The target is a bAvd-like domain-containing protein from the Parcubacteria group, possibly a single domain of it: MYDLLKDVHVARRTFAKTEKYALGEKLENALLDVLLSILEAGRERHEWKVAAIEAALRNLEKARILIRLAWDTQQIHERRMSEWQAAGDKIGRMLGGWRKAS

The starting design is a 68-residue minibinder: SEEEFDELFEKATIYGVILLLLLFKKAEKEESEEGEEGEEIEEIEEAIEEAAEEIDELEEEIEELIEE

Backbone model:
């Protein structure tokens, strides 16, 4: 019984560490994908430009989901989530305006 | 004028991604318990503010072009 409680505590701590590491990696990858899509949109003309902007918006959506997940799983505090969400909002407004202007 | 919009949107969006990456890096440094990270965190915070200011400036330039 006592050893079982210790095993649960160790597993919980290891699980949280693993989730935090994987979540951070996935968030970073999503942001890099947004960046790559933005660069592609700057190179492309007309129909391909809109597609690249839409890909950037999809990758931004993934990042915003990951930010929300980090908050829901208590990996980040509310203040940090608010800051990250605000930055995502700026990116989204610019991408939306860019798509409309294209 | 279309090239001007394209250039401004590209720059603003790139700075937005940089801003979010900087916020992520700040979180990583804050979670580290490796002693004297206050100086690195301050540098990251200043870079975050600079990126936010650049985005605001670019947004204003875009709005001015739209009004034309």
């Amino acid at each position: 019984m006592y050893d079982l409680l210790k095993d649960v505590h160790v597993a919980r701590r290891t699980f949280a560490k693993t989730e935090k590491y994987a979540l951070g990696e996935k968030l970073e990858n999503a942001l890099l994908d947004v960046l790559l899509s933005i660069l592609e949109a700057g190179r492309e003309r007309h129909e391909w430009k809109v597609a690249a902007i839409e890909a950037a918006l999809r990758n931004l959506e993934k990042a915003r989901i990951l930010i929300r997940l980090a908050w829901d799983t208590q990996q980040i505090h509310e203040r940090r989530m608010s800051e990250w969400q605000a930055a995502g909002d700026k990116i989204g407004r610019m991408l939306g305006g860019w798509r409309k202007a294209s | 004028s279309e090239e001007e919009f394209d250039e401004l949107f590209e720059k603003a969006t790139i700075y937005g991604v940089i801003l979010l990456l900087l916020l992520f890096k700040k979180a990583e440094k804050e979670e580290s318990e490796e002693g004297e990270e206050g100086e690195e965190i301050e540098e990251i915070e200043e870079a975050i503010e600079e990126a936010a200011e650049e985005i605001d400036e670019l947004e204003e330039e875009i709005e001015e072009l739209i009004e034309e």

The site is a helical surface with a nonpolar middle, including target L31, V34, I38, W84, M94 and W98. Around it lie the target's positively charged K20, K49, R80, K90 and R93. The binder lays its first helix along this surface, and its second helix reaches K90, R93 and M94. All structures and effects on binding here are computed, and none has been tested by experiment.

Each trial mutates the best design so far, called the parent sequence. Mutations always refer to the binder.

Trial 1 combines F24R and E31D, and the model expects diminished binding. In the parent sequence, F24 rests against target G24, L27 and W84, while E31 forms salt bridges with target K20 and R80. The variant has no reliable pose, so its contacts are unknown. Arginine plausibly suits the nonpolar patch poorly, but this trial cannot separate the two mutations.

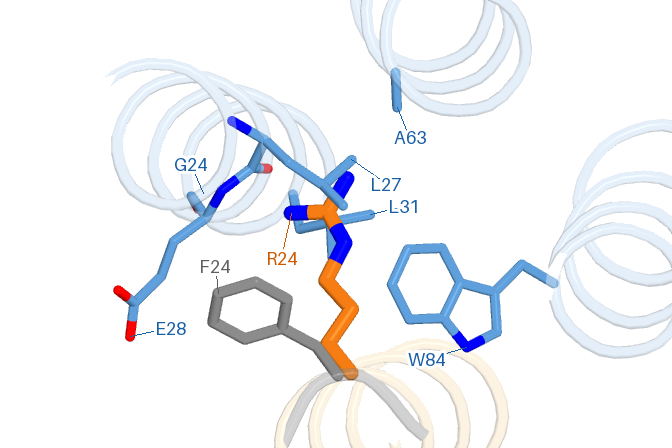
F24R near target G24, L27 and W84, with the variant laid onto the parent's pose, the old side chain gray, the new one orange and target residues blue. Dashes in these pictures mark polar contacts in a single prediction; the discussion ignores those that don't recur across predictions.

Trial 2 makes L23F, and the binder is predicted to grip the target less well. L23 in the first helix lies against target E83 and W84. The model cannot place the variant with confidence. Both side chains are hydrophobic, so the likely difficulty is shape: a rigid ring may not fit where a branched leucine does.

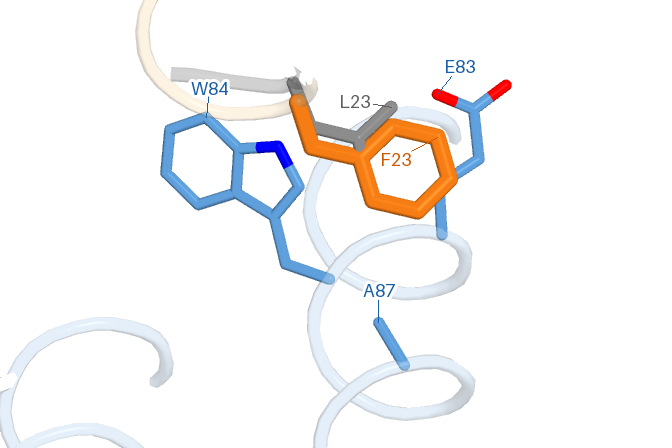
L23F beside target E83, W84 and A87.

In trial 3, the D6F variant loses to the parent sequence on predicted affinity. D6, near the start of the first helix, makes a salt bridge with target K49 and a hydrogen bond to target W98. Phenylalanine can make neither, which may be why no dependable pose emerges.

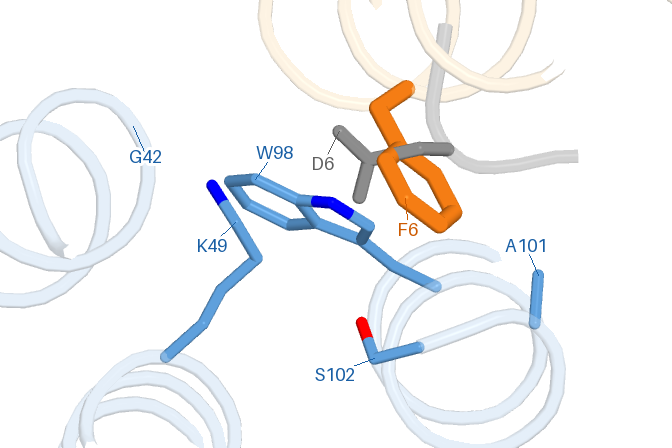
D6F with target K49, W98 and A101.

Given V17L and L23E in trial 4, the model expects weaker binding. Binder V17 normally meets target L31 and V34, and the mutation lengthens it, while L23E puts a negative charge beside target E83. Crowding or repulsion could each be responsible, and the variant's position is too uncertain to tell.

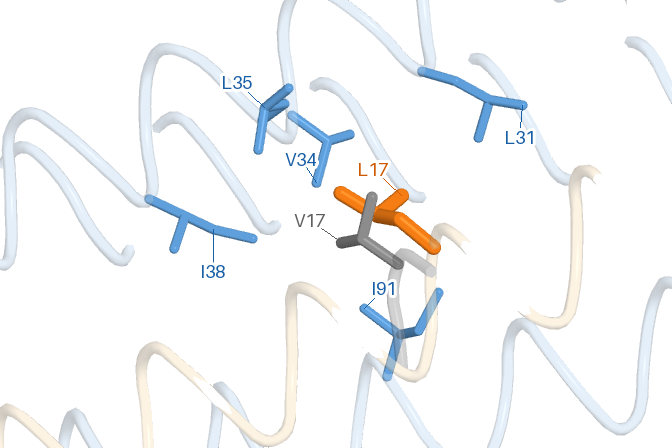
V17L among target L31, V34, I38 and I91.

With G16F in trial 5, the binder's modeled grip is worse. G16 only grazes target I91, and the variant finds no convincing pose. A glycine with little contact can look like a hole to fill, but it may instead be what lets two helices approach closely.

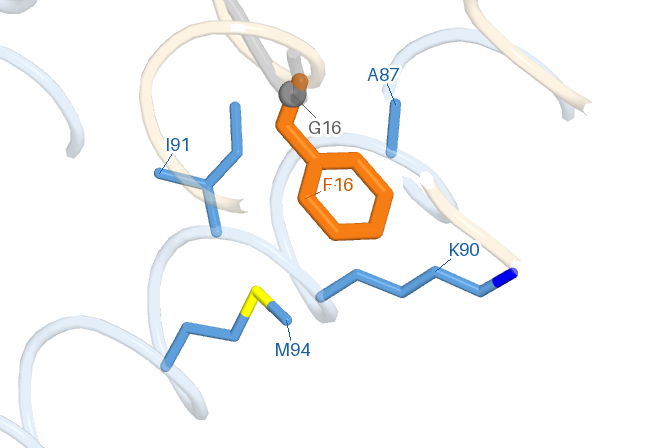
G16F facing target A87, K90, I91 and M94.

In trial 6, the variant carrying E30A and E59D roughly ties on predicted affinity. A30 gives up the salt bridge to target R80. On the second helix, the shorter D59 loses the bridge to target R93 and keeps only a light touch on M94. Binder V17 and L20 pick up target I91, while V17 leaves target L31 and binder L19 leaves target A87. These bridges appear dispensable, although the repacking may offset their loss. The starting design remains the parent sequence.

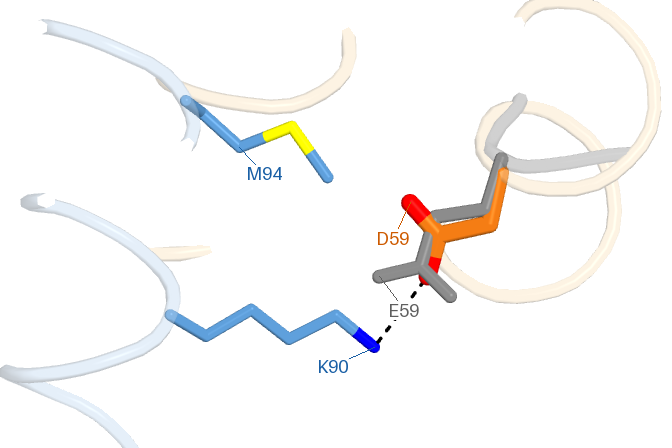
E59D near target K90 and M94, with the old binder laid onto the new pose.

Given V17E and E30R in trial 7, binding is expected to fall. One mutation puts a charge against target L31 and V34, and the other turns a partner of target R80 into a like charge. Either could be costly, and the model offers no trustworthy pose to inspect.

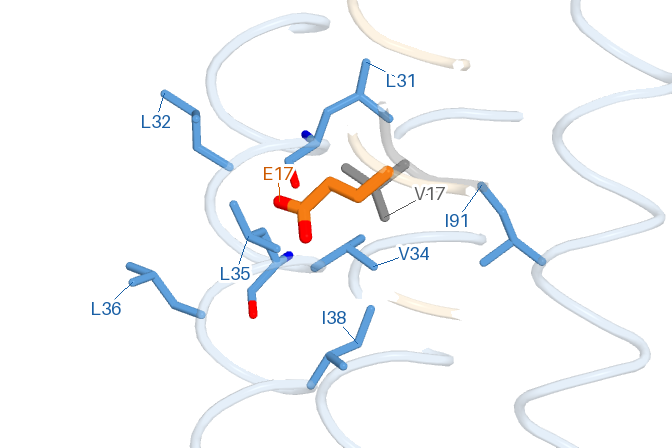
V17E near target L31, V34 and I38, with the variant laid onto the parent's pose.

Trial 8 pairs L23Y with E30V, and the predicted grip is poorer. The complex is again uncertain. V30 cannot bridge to target R80, but that bridge was lost with little net effect in trial 6. Suspicion therefore falls on Y23, another ring beside target E83 and W84, though valine's low preference for helices could also contribute.

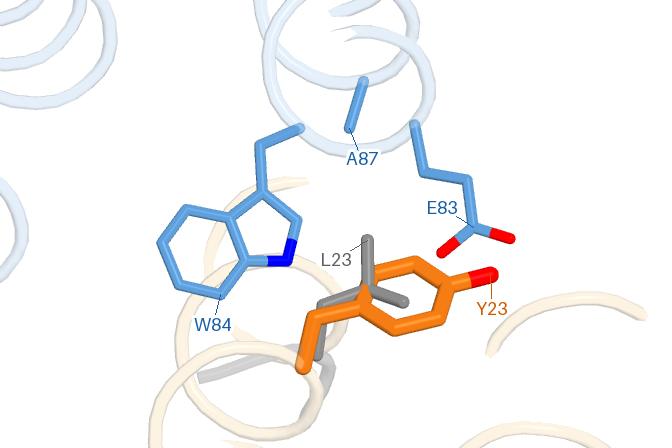
L23Y beside target E83, W84 and A87.

In trial 9, V17E alone loses on computed affinity. The model cannot settle on a pose, probably because a carboxylate against target L31 and V34 would shed water without gaining a partner. This mutation could account for trial 7 by itself, which leaves the effect of E30R unknown.

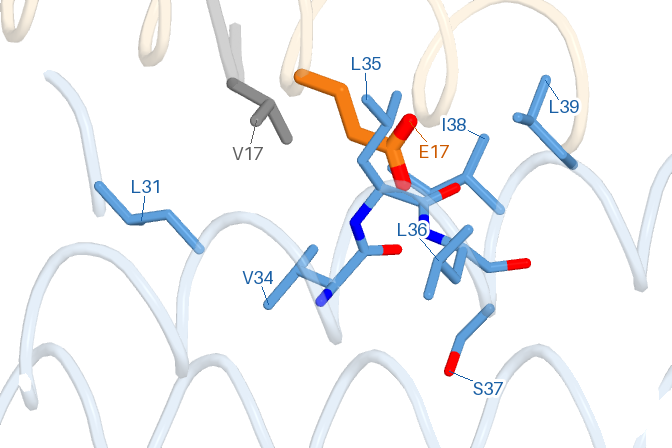
V17E by target L31, V34 and L35, with the variant laid onto the parent's pose.

Given E31D alone in trial 10, the model expects greatly improved binding. The shorter D31 keeps the salt bridge to target R80 and drops the one to target K20, while binder L20 gains contact with target I91. That contact also appeared in trial 6, so these changes do not readily explain so large a gain. The result does point to F24R as the liability in trial 1. E31D is carried forward in the new parent sequence.

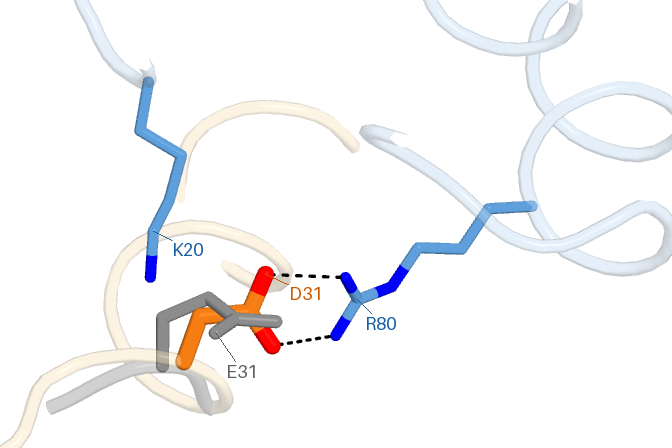
E31D with target K20 and R80.

With L19P in trial 11, the binder is predicted to grip far worse. L19 sits against target A87, and the variant cannot be placed reliably. Proline lacks the backbone NH needed for helical hydrogen bonding, so it probably distorts the very helix that carries most of the interface.

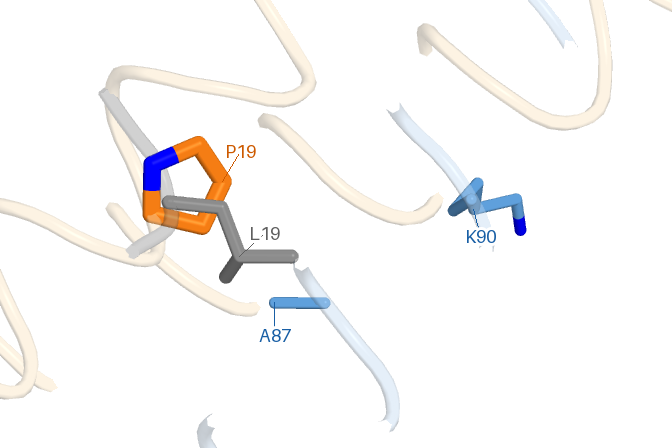
L19P next to target A87 and K90.

In trial 12, the F9Y variant wins on predicted affinity. In the current parent sequence, F9 lies against target M94, G97 and W98. Tyrosine keeps these contacts and also reaches target A101, which F9 touched in the starting design. The added hydroxyl makes no evident hydrogen bond, so fuller packing is the likelier explanation. F9Y joins the parent sequence.

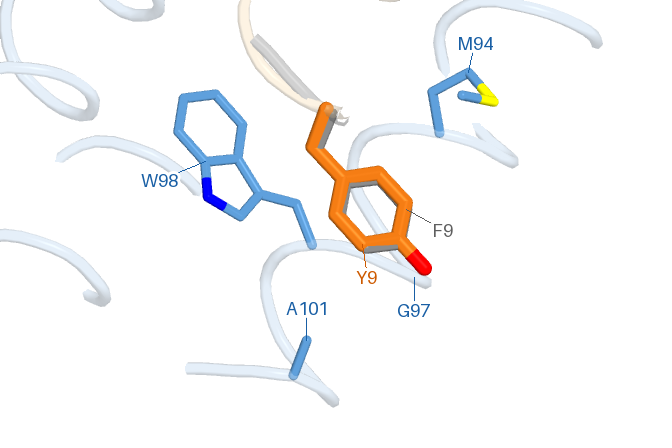
F9Y against target M94, G97, W98 and A101.

Given E2K and E10F in trial 13, the model expects stronger binding. E2 has no lasting contact, and K2 merely brushes target A101 and S102. E10 leans only on target W98, whereas F10 also covers target I38, L39 and G42. Binder D6 adds packing on target W98 and binder T13 on target M94, while binder I14 loses target L35. Replacing a charge with a ring on this nonpolar patch is the more plausible source of the gain, but neither mutation is tested alone. Both are kept.

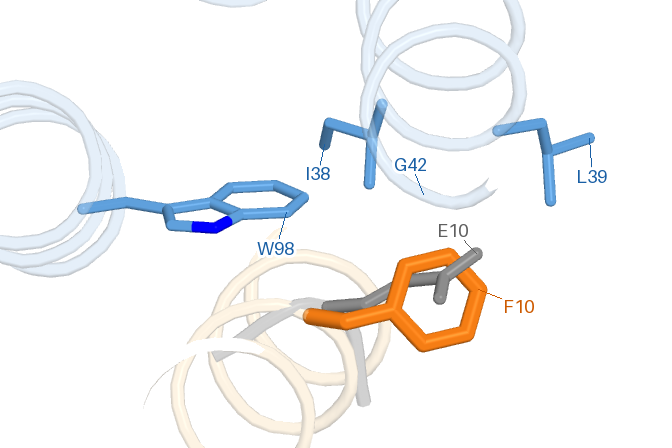
E10F with target I38, L39, G42 and W98.

With A12S in trial 14, the predicted grip is about the same. A12 packs against target M94, which the more polar serine hardly reaches. Binder E59 switches its salt bridge from target R93 to K90, binder V17 gains target I91, and binder L19 loses target A87. Either small side chain seems acceptable here, and the parent sequence retains alanine.

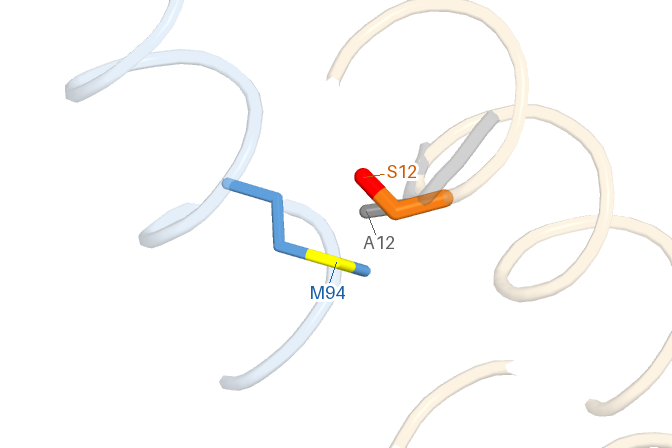
A12S beside target M94.

In trial 15, the I55F variant beats the parent sequence on modeled affinity. By this stage I55, on the second helix, only skims target K90. F55 lies against both K90 and M94, while binder V17 gains target I91 and binder L19 gains K90. Lysine has a long hydrocarbon stem, and together with methionine it plausibly makes a good bed for a ring. I55F is carried forward.

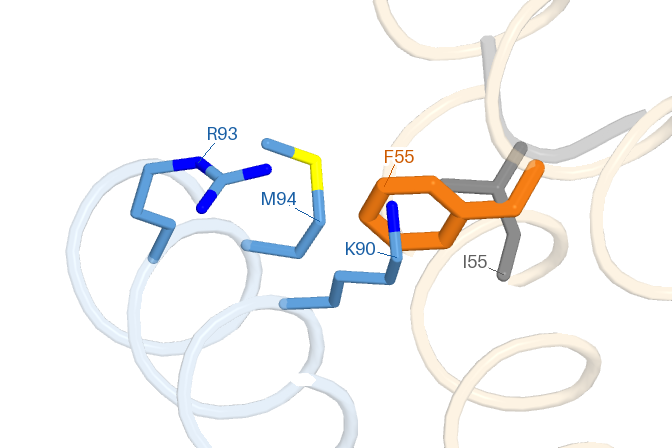
I55F near target K90, R93 and M94.

Given T13A in trial 16, the model expects essentially unaltered binding. Binder T13 touches target I38, M94 and L95, whereas A13 retains only I38. Alanine's preference for helices may make up for the lost packing, though the contacts do not show why the loss is tolerated. T13 stays.

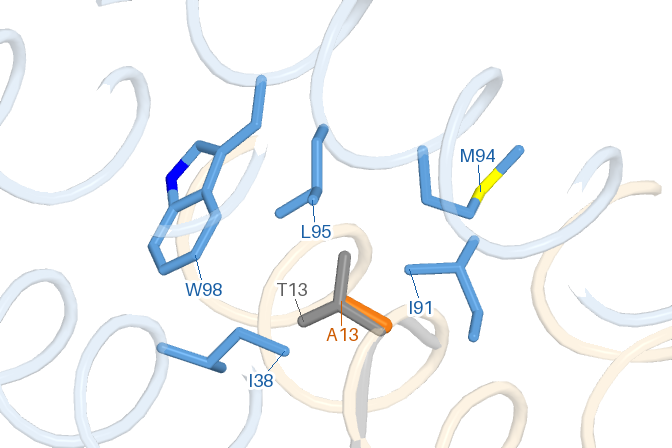
T13A among target I38, M94 and L95.

With D31Q in trial 17, the binder is predicted to hold the target about as well as before. The salt bridge from D31 to target R80 gives way to faint contacts with target K20, Q75 and R80. Glutamine is neutral and as long as glutamate, so neither that bridge nor a short side chain seems required in this background. The advantage of D31 over E31 remains unexplained, and the parent sequence keeps D31.

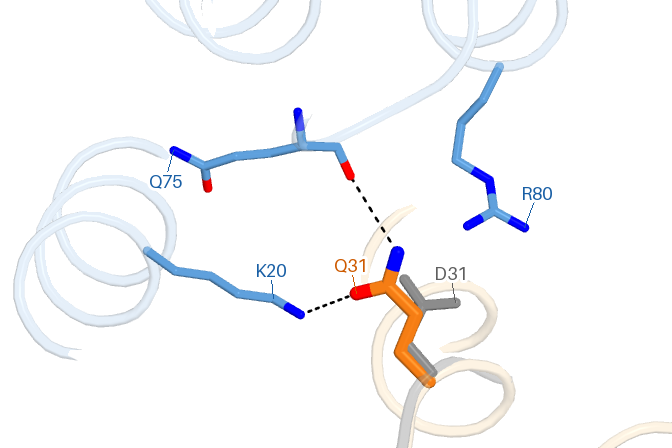
D31Q with target K20, Q75 and R80.

The best design overall carries E2K, F9Y, E10F, E31D and I55F. It is predicted to bind far better than the starting design, and its interface is modeled with confidence. Its sequence is: SKEEFDELYFKATIYGVILLLLLFKKAEKEDSEEGEEGEEIEEIEEAIEEAAEEFDELEEEIEELIEE

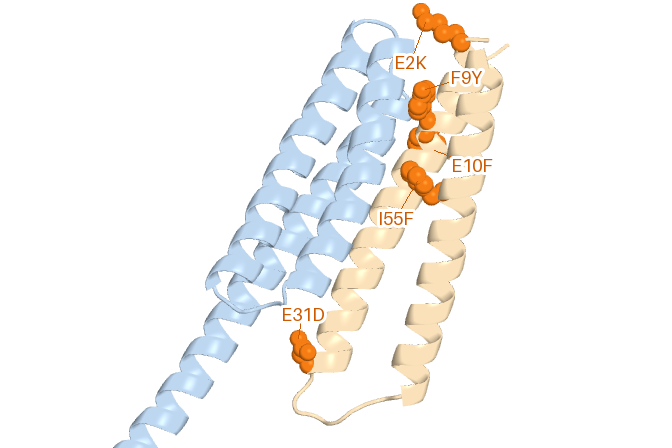
The final complex, with the target pale blue, the binder pale orange and the side chains that differ from the start shown as orange spheres.

For this target, the predictions favor an unbroken first helix with a largely nonpolar face. At one end they favor aromatic binder residues: Y9 over target M94, G97, W98 and A101, and probably F10 over target I38, L39, G42 and W98. Beside them, binder D6 supplies polar partners for target K49 and W98. The middle suits compact or aliphatic residues, with binder G16, V17 against target V34 and I91, and leucines at 19, 20 and 23. Binder F24 covers target L27 and W84, and F55 on the second helix covers target K90 and M94.

The predictions are more lenient at binder positions 12 and 13, which accept the small residues tried, and the salt bridges from 30 and 59 appear optional. At 31 they favor aspartate over glutamate, with glutamine doing about as well as aspartate. They argue against proline at 19, a negative charge at 17, probably arginine at 24, and rings at 6, 16 and 23. Added bulk is favored where it appears to cover open nonpolar surface, and disfavored where it may crowd a close fit or displace a well-paired polar group.